# Editing a nanobody against ribosomal protein bL27m

The surface this nanobody covers on its target, large ribosomal subunit protein bL27m, is a patch of short strands and neighbouring loops, where glycines lie among hydrophobic and charged side chains. Every structure and binding outcome here is computed, not measured.

Target sequence: MATKKSGGSSRNGRDSKGRRLGVKLFGGEYATIGSIIVRQRGTKILPYKNVGLGRDHTIFALKEGIVSYYKDKTKTYVSIV

Starting nanobody: QVQLVESGGGLVQAGGSLRLSCAASGSIADANLAGWYRQAPGKQRELVAAIYWNGRLLYADSVKGRFTLSRDNAKNTVYLQMNSLKPEDTAVYYCNVILEDSYWGQGTQVTVSS

Co-folded model of the target and the binder:
């Protein structure tokens, strides 16, 4: 019978290459072309203007400019302005 | 770490054609995006053409119908076929590949004389 409980050994939410999920550039920050704006597991944040969406749901800049987030009812979008 | 080497630039008369190549030192099959940007003197670097990992193509309006982007994953190479060249296409052309980071080539000059 297993009596040991090791709940404290759980992993971070990331599982490869030491990258961490999350917003990497916040609203008002400057992005260069190719900058990683968001790393995410799904599409919690959606690409809008001047950004691309990668295979792993990473959002990256297609143009140099200022990062801008917009949230409607239930969805958040990101653009480069 | 991926290194990108552009080739195929040069001087050409208006109406002519050039084919740019970008050879990567490693696999680009998993690249989120691969393609070309250009920068003319005094202007901001702009997207010319790019291809997503799933094969979706993206072109600047100013080159649509004249330029064709293609990718050869076996050779880790991205090509830009530039037809019907105009003096306005004169710029340094940069290869860009977005993997875990963004990688750039050093640029190749394209000059279109009238």
């Amino acid at each position: 019978m297993a009596t040991k409980k090791s709940g404290g050994s759980s992993r971070n939410g990331r599982d490869s290459k030491g990258r961490r999920l999350g917003v990497k550039l916040f609203g008002g920050e400057y992005a260069t072309i190719g900058s990683i704006i968001v790393r995410q597991r799904g599409t919690k944040i959606l690409p809008y203007k001047n950004v691309g969406l990668g295979r792993d749901h990473t959002i990256f800049a297609l143009k140099e400019g200022i990062v801008s987030y917009y949230k409607d009812k239930t969805k958040t979008y990101v653009s480069i302005v | 770490q991926v290194q990108l080497v552009e080739s195929g630039g040069g001087l050409v008369q208006a109406g002519g054609s050039l084919r740019l190549s970008c050879a990567a030192s490693g696999s680009i099959a998993d690249a989120n995006l691969a393609g070309w940007y250009r920068q003319a003197p005094g202007k901001q670097r702009e997207l010319v053409a790019a291809i997503y990992w799933n094969g979706r193509l993206l072109y600047a309006d100013s080159v649509k119908g004249r330029f064709t982007l293609s990718r050869d994953n076996a050779k880790n190479t991205v090509y830009l076929q530039m037809n019907s060249l105009k003096p306005e296409d004169t710029a340094v052309y940069y290869c860009n590949v977005i993997l875990e980071d963004s990688y750039w080539g050093q640029g190749t000059q394209v000059t279109v004389s009238s």

Residues are numbered sequentially along each chain, not by an antibody scheme. Edits are always to the binder.

1. Tyr52Arg, Glu100Asp and Ser102Asp together presumably make the binder far inferior to the running best, here the starting design. In CDR2, Tyr52 lay against target Gly52. In CDR3, Glu100 made a backbone hydrogen bond to target Arg39, and Ser102 touched target Gly34. New charges beside glycines may be poorly accommodated, but the candidate has no reliable pose to show it.

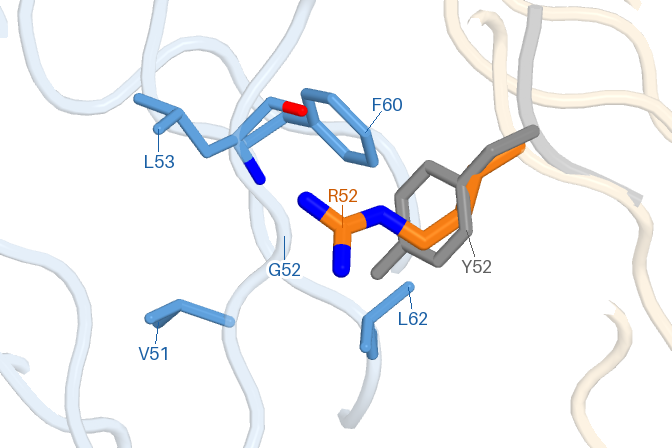
Tyr52Arg laid onto the earlier pose near target Gly52, Phe60 and Leu62, with the old side chain gray, the new one orange and the target blue. In every panel, a dashed line is a polar contact in that particular model; a bond that most other predictions lack is treated as absent in the text.

2. With Asn32Leu, Leu58Ile and Ser102His in place, predicted binding is much weaker. Asn32, in CDR1, rested on target Gly54 and Phe60 and hydrogen-bonded to the backbone of target Arg55, while binder Leu58 only grazed target Leu62. A leucine side chain cannot make that bond, a possible cause, though no dependable pose emerges.

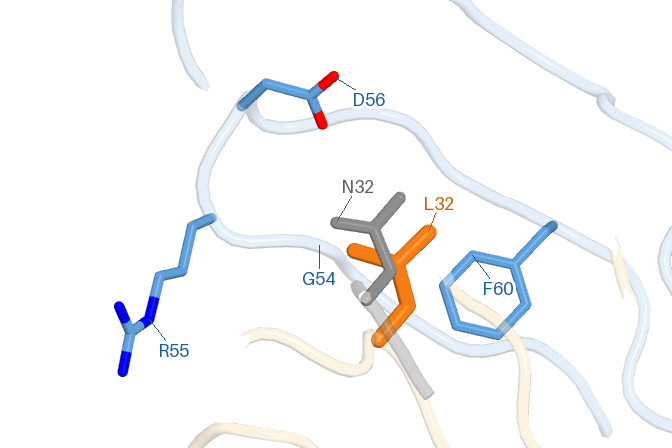
Asn32Leu beside target Gly54, Arg55, Asp56 and Phe60.

3. The combination of Ala29Ser, Tyr52Phe and Asp101Glu is a predicted improvement. Binder positions 29 and 101 make no steady contact before or after. Without its hydroxyl, the ring at 52 trades target Gly52 for the hydrophobic Phe60 and Leu62, and binder Trp53 gains a hydrogen bond to the backbone of target Leu53. Better packing is a plausible explanation, though no edit is isolated. All three carry forward.

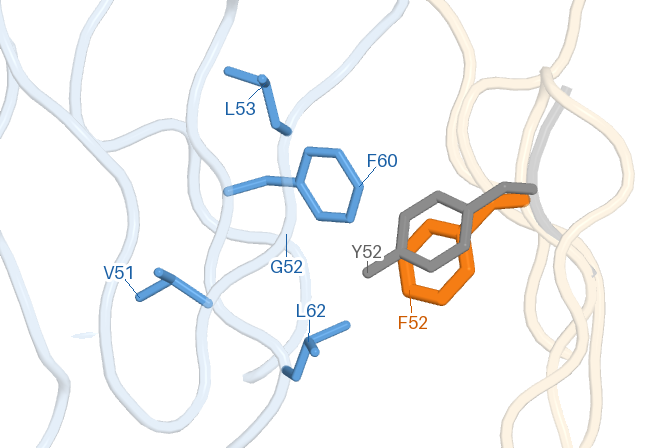
Tyr52Phe among target Gly52, Phe60 and Leu62.

4. For Ser102Thr, the computed change in binding is an increase. Both serine and threonine sit against target Gly34, so the contacts do not explain the gain. Threonine's extra methyl might fit the surface more closely or steady the end of CDR3. This becomes the running best.

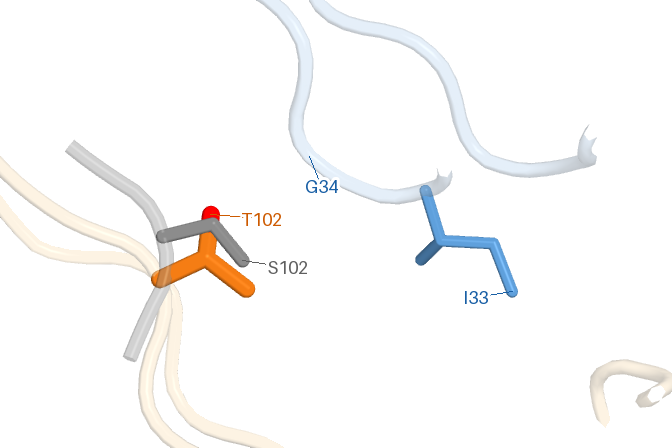
Ser102Thr next to target Ile33 and Gly34.

5. Asn32Asp, Gly55Asp and Leu58Gln presumably make the binder superior to the running best. Asp32 keeps asparagine's packing and its hydrogen bond to the target Arg55 backbone, although it brings a like charge near target Asp56. In CDR2, position 55 still has no steady contact and position 58 still skims target Leu62. The source of the gain is unclear, and all three edits are kept.

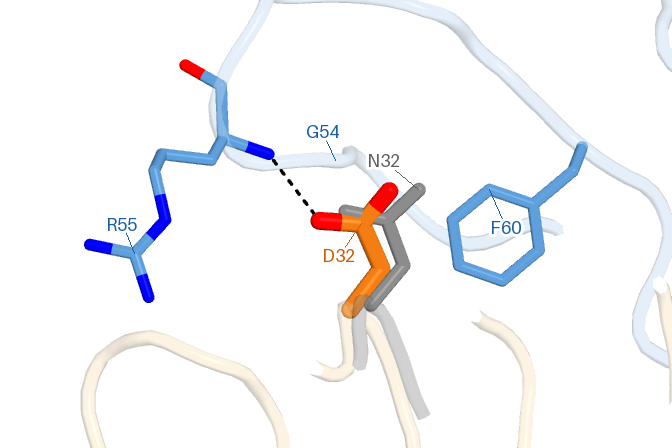
Asn32Asp with target Gly54, Arg55 and Phe60.

6. With Ser29Tyr, Leu33Lys and Glu100Gly, modelled binding is far weaker. Binder position 29 brushes target Arg55 either way, and position 100 has no steady partner. Lys33 keeps leucine's contact with target Phe60 and reaches Leu62, but puts a charge on a greasy patch. That may be the cost, or glycine may loosen CDR3.

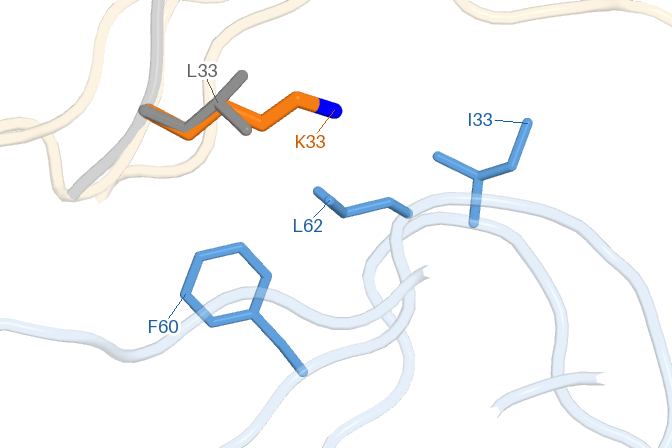
Leu33Lys near target Ile33, Phe60 and Leu62.

7. Asp30Arg is predicted to be a neutral change. This CDR1 position formed a salt bridge with target Arg55 at the start, but now makes only glancing contact with either charge. Binder Phe52 also loses its contact with target Phe60, at no evident cost. Charge at 30 seems to matter little here, and Asp30 stays.

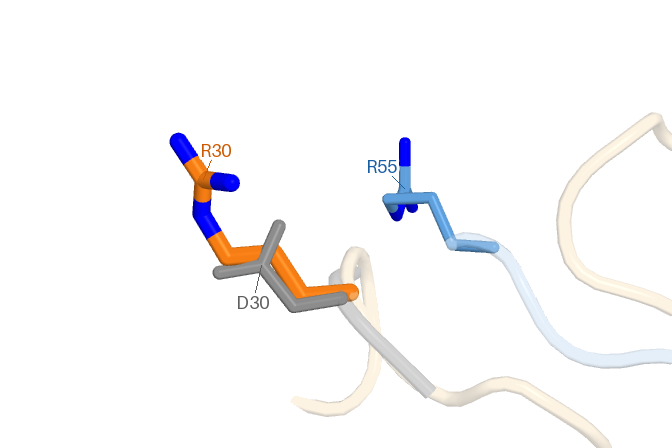
Asp30Arg beside target Arg55.

8. Ser29Asp brings no real change in computed binding. Like serine, aspartate only brushes target Arg55 and forms no salt bridge, probably because this part of CDR1 lies at the rim of the interface. Ser29 stays.

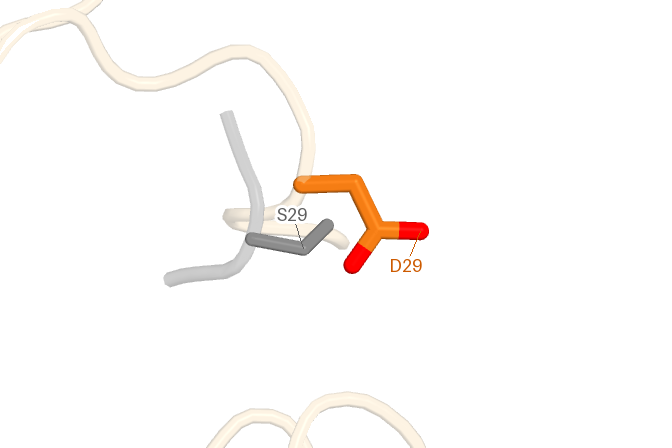
Ser29Asp, with no target residue close enough to be drawn.

9. Trp53Leu presumably leaves the binder far inferior to the running best. Leucine still rests on target Gly54 and Arg55, but the hydrogen bond to the target Leu53 backbone disappears. Binder Asp30 gains a salt bridge and a backbone hydrogen bond with target Arg55, without making up the loss. This single edit suggests that tryptophan's broad ring and NH donor suit the exposed strand.

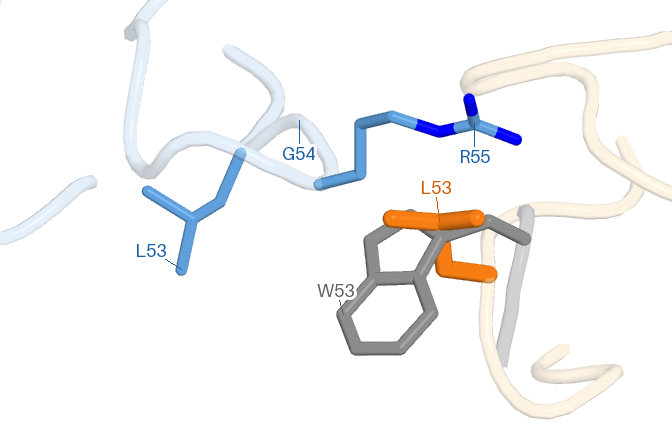
Trp53Leu against target Leu53, Gly54 and Arg55.

10. With Asp32Asn, Gln58Leu and Thr102Ser, all returns to starting residues, predicted binding is much weaker. Asn32 keeps the same packing and hydrogen bond and removes the like charge near target Asp56. Leu58 grazes target Leu62 as glutamine did, and Ser102 settles on target Gly34, which threonine by now touches only lightly. These contacts do not explain the drop, though it agrees with the earlier preference for Thr102.

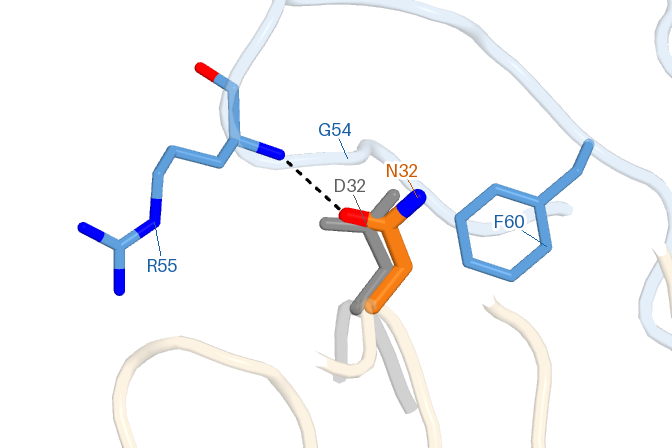
Asp32Asn with target Gly54, Arg55 and Phe60.

11. Together, Asp32Ser, Trp53Ala and Glu100Trp are a large predicted setback, and no trustworthy pose is found. Glu100 had no steady contact, but Asp32 and Trp53 both hydrogen-bonded to the target backbone and covered its Gly54. Shrinking both probably removes much of the grip on that strand.

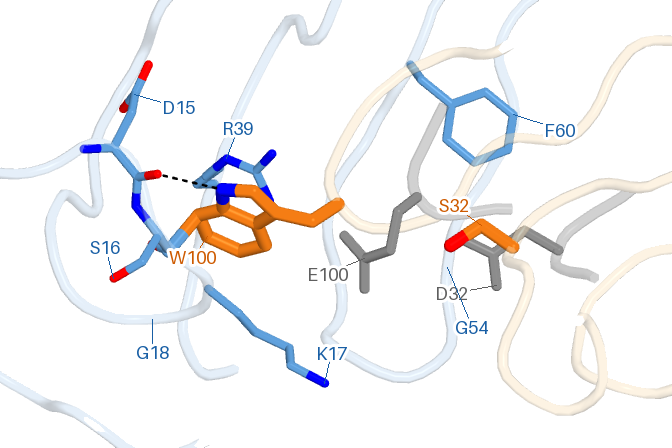
Asp32Ser and Glu100Trp, with target residues including Arg39, Gly54 and Phe60.

12. For Asp32Asn, Leu33Thr and Ile98Tyr, the computed change is a large decrease. All three positions still touch target Phe60, but binder Phe52 no longer does. New contacts from binder Gln44 to target Glu64 and from Thr102 to target Gly34 do not compensate. More polar side chains at 33 and in CDR3 at 98 may suit the phenyl ring less well, although Asn32 could also contribute.

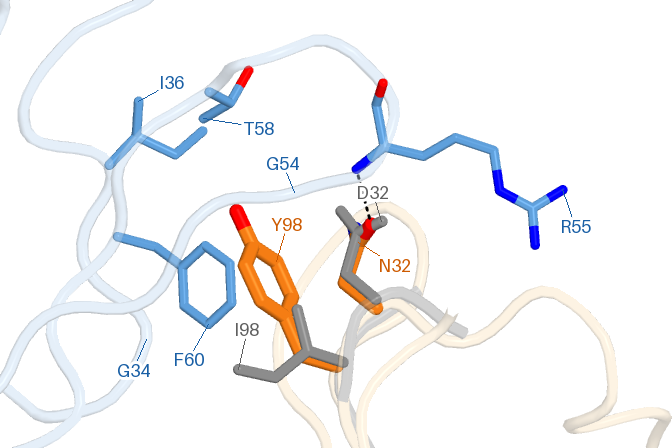
Asp32Asn and Ile98Tyr around target Gly54, Arg55 and Phe60.

13. Asp32Tyr, Phe52Thr and Gln58Leu presumably make the binder inferior to the running best. Tyr32 spreads further and hydrogen-bonds to target Asp56 and Thr58 instead of the Arg55 backbone. Binder Asp30 and Glu100 gain salt bridges to target Arg55 and Arg39, respectively, and position 58 changes little. Thr52, however, loses phenylalanine's hold on target Gly52, Phe60 and Leu62, which may outweigh the additions.

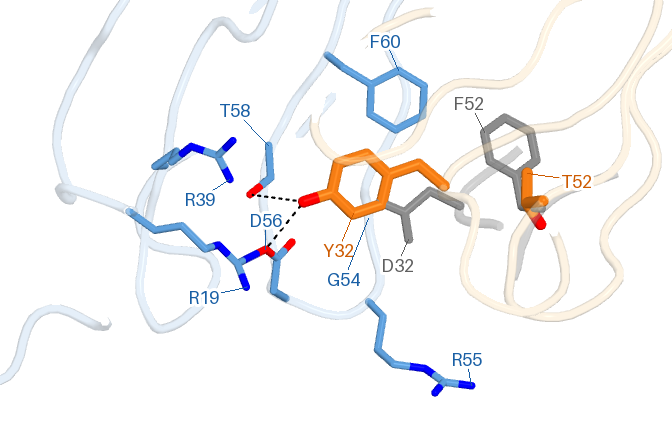
Asp32Tyr and Phe52Thr, with target residues including Arg55, Asp56, Thr58 and Phe60.

14. With Asp30Val, Leu33Ser and Ile98Phe, modelled binding is far weaker. Val30 has no steady contact, and Ser33 scarcely reaches target Phe60. Phe98 touches Phe60 and extends to target Ile36 and Thr58, but binder Asp32 and Phe52 both lose Phe60. Despite new hydrogen bonds elsewhere, the smaller residue at 33 and bulkier one at 98 seem to disrupt the cluster around that ring.

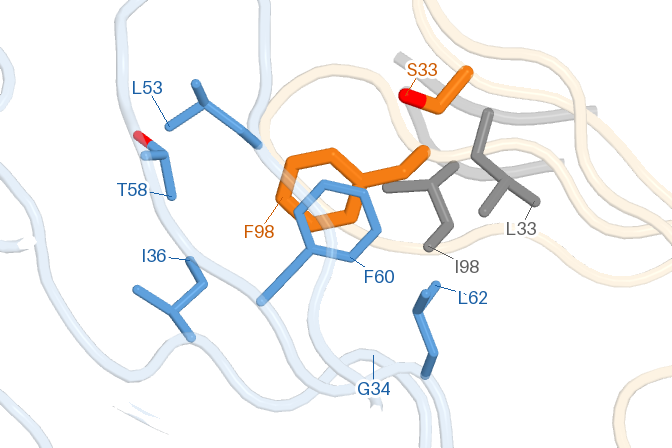
Ile98Phe and Leu33Ser near target Ile36, Thr58 and Phe60.

15. Asp32Ile alone is a major predicted setback, leaving no reliable pose. Aspartate lay on target Gly54 and Phe60 and hydrogen-bonded to the Arg55 backbone. Isoleucine's branched, nonpolar side chain cannot make that bond and may crowd the strand.

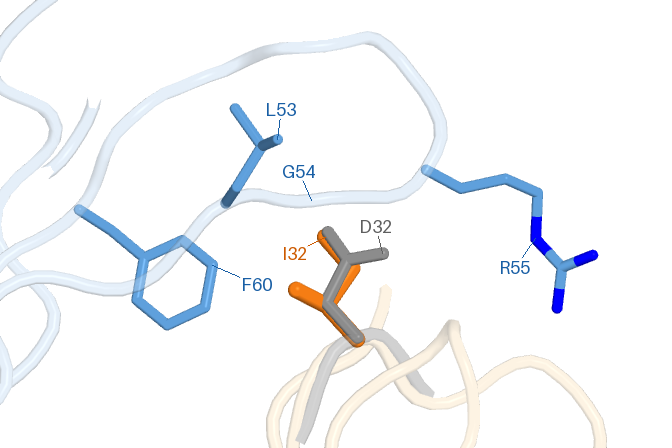
Asp32Ile laid onto the earlier pose near target Gly54, Arg55 and Phe60.

16. For Asp30Ser, Asp32Ser and Leu33Gly, the computed change is a steep decrease, again without a credible pose. Asp30 was peripheral, but Asp32 and Leu33 both pressed on target Phe60. Trimming them probably leaves CDR1 too little to hold it with.

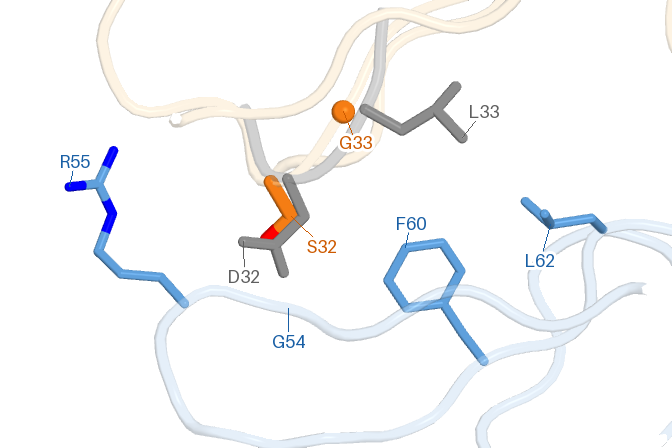
Asp32Ser and Leu33Gly laid onto the earlier pose near target Gly54, Arg55, Phe60 and Leu62.

The best design overall is candidate 5, carrying Ala29Ser, Asn32Asp, Tyr52Phe, Gly55Asp, Leu58Gln, Asp101Glu and Ser102Thr. It has a confidently modelled interface and is predicted to bind far better than the start.

Final sequence: QVQLVESGGGLVQAGGSLRLSCAASGSISDADLAGWYRQAPGKQRELVAAIFWNDRLQYADSVKGRFTLSRDNAKNTVYLQMNSLKPEDTAVYYCNVILEETYWGQGTQVTVSS

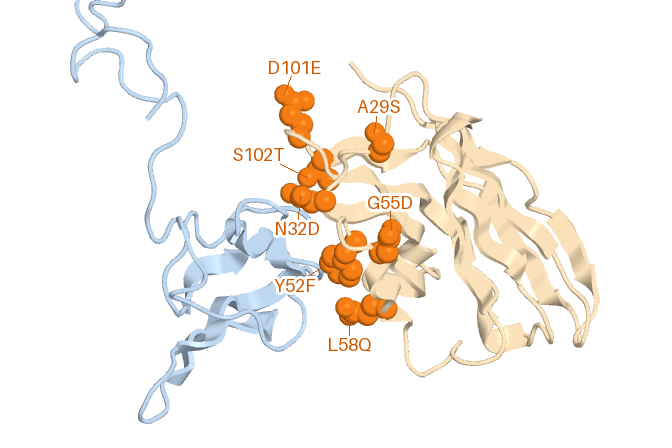
The final complex, with the target pale blue, the binder pale orange and the side chains that differ from the start as orange spheres.

For this target, the predictions favor hydrophobic cover for its Phe60, supplied by binder Leu33, Phe52 and Ile98. Along the target's Leu53 to Arg55 stretch, they favor side chains that both pack and hydrogen-bond to the backbone: tryptophan at binder position 53 and a compact polar residue, preferably aspartate, at 32. Threonine is preferred to serine at 102. Framework residues Tyr37, Arg45 and Trp104 cover target Ile33, and Tyr37 also bonds to the target Leu62 backbone, though these three were never edited.

The predictions argue against isoleucine at binder position 32 and leucine at 53. Less directly, since the edits came in groups, they disfavor small or charged residues at 33 and 52, and aromatic rings at 98. Changing the charge at rim positions 29 and 30 makes little computed difference, and extra salt bridges do not rescue a candidate that gives up central contacts.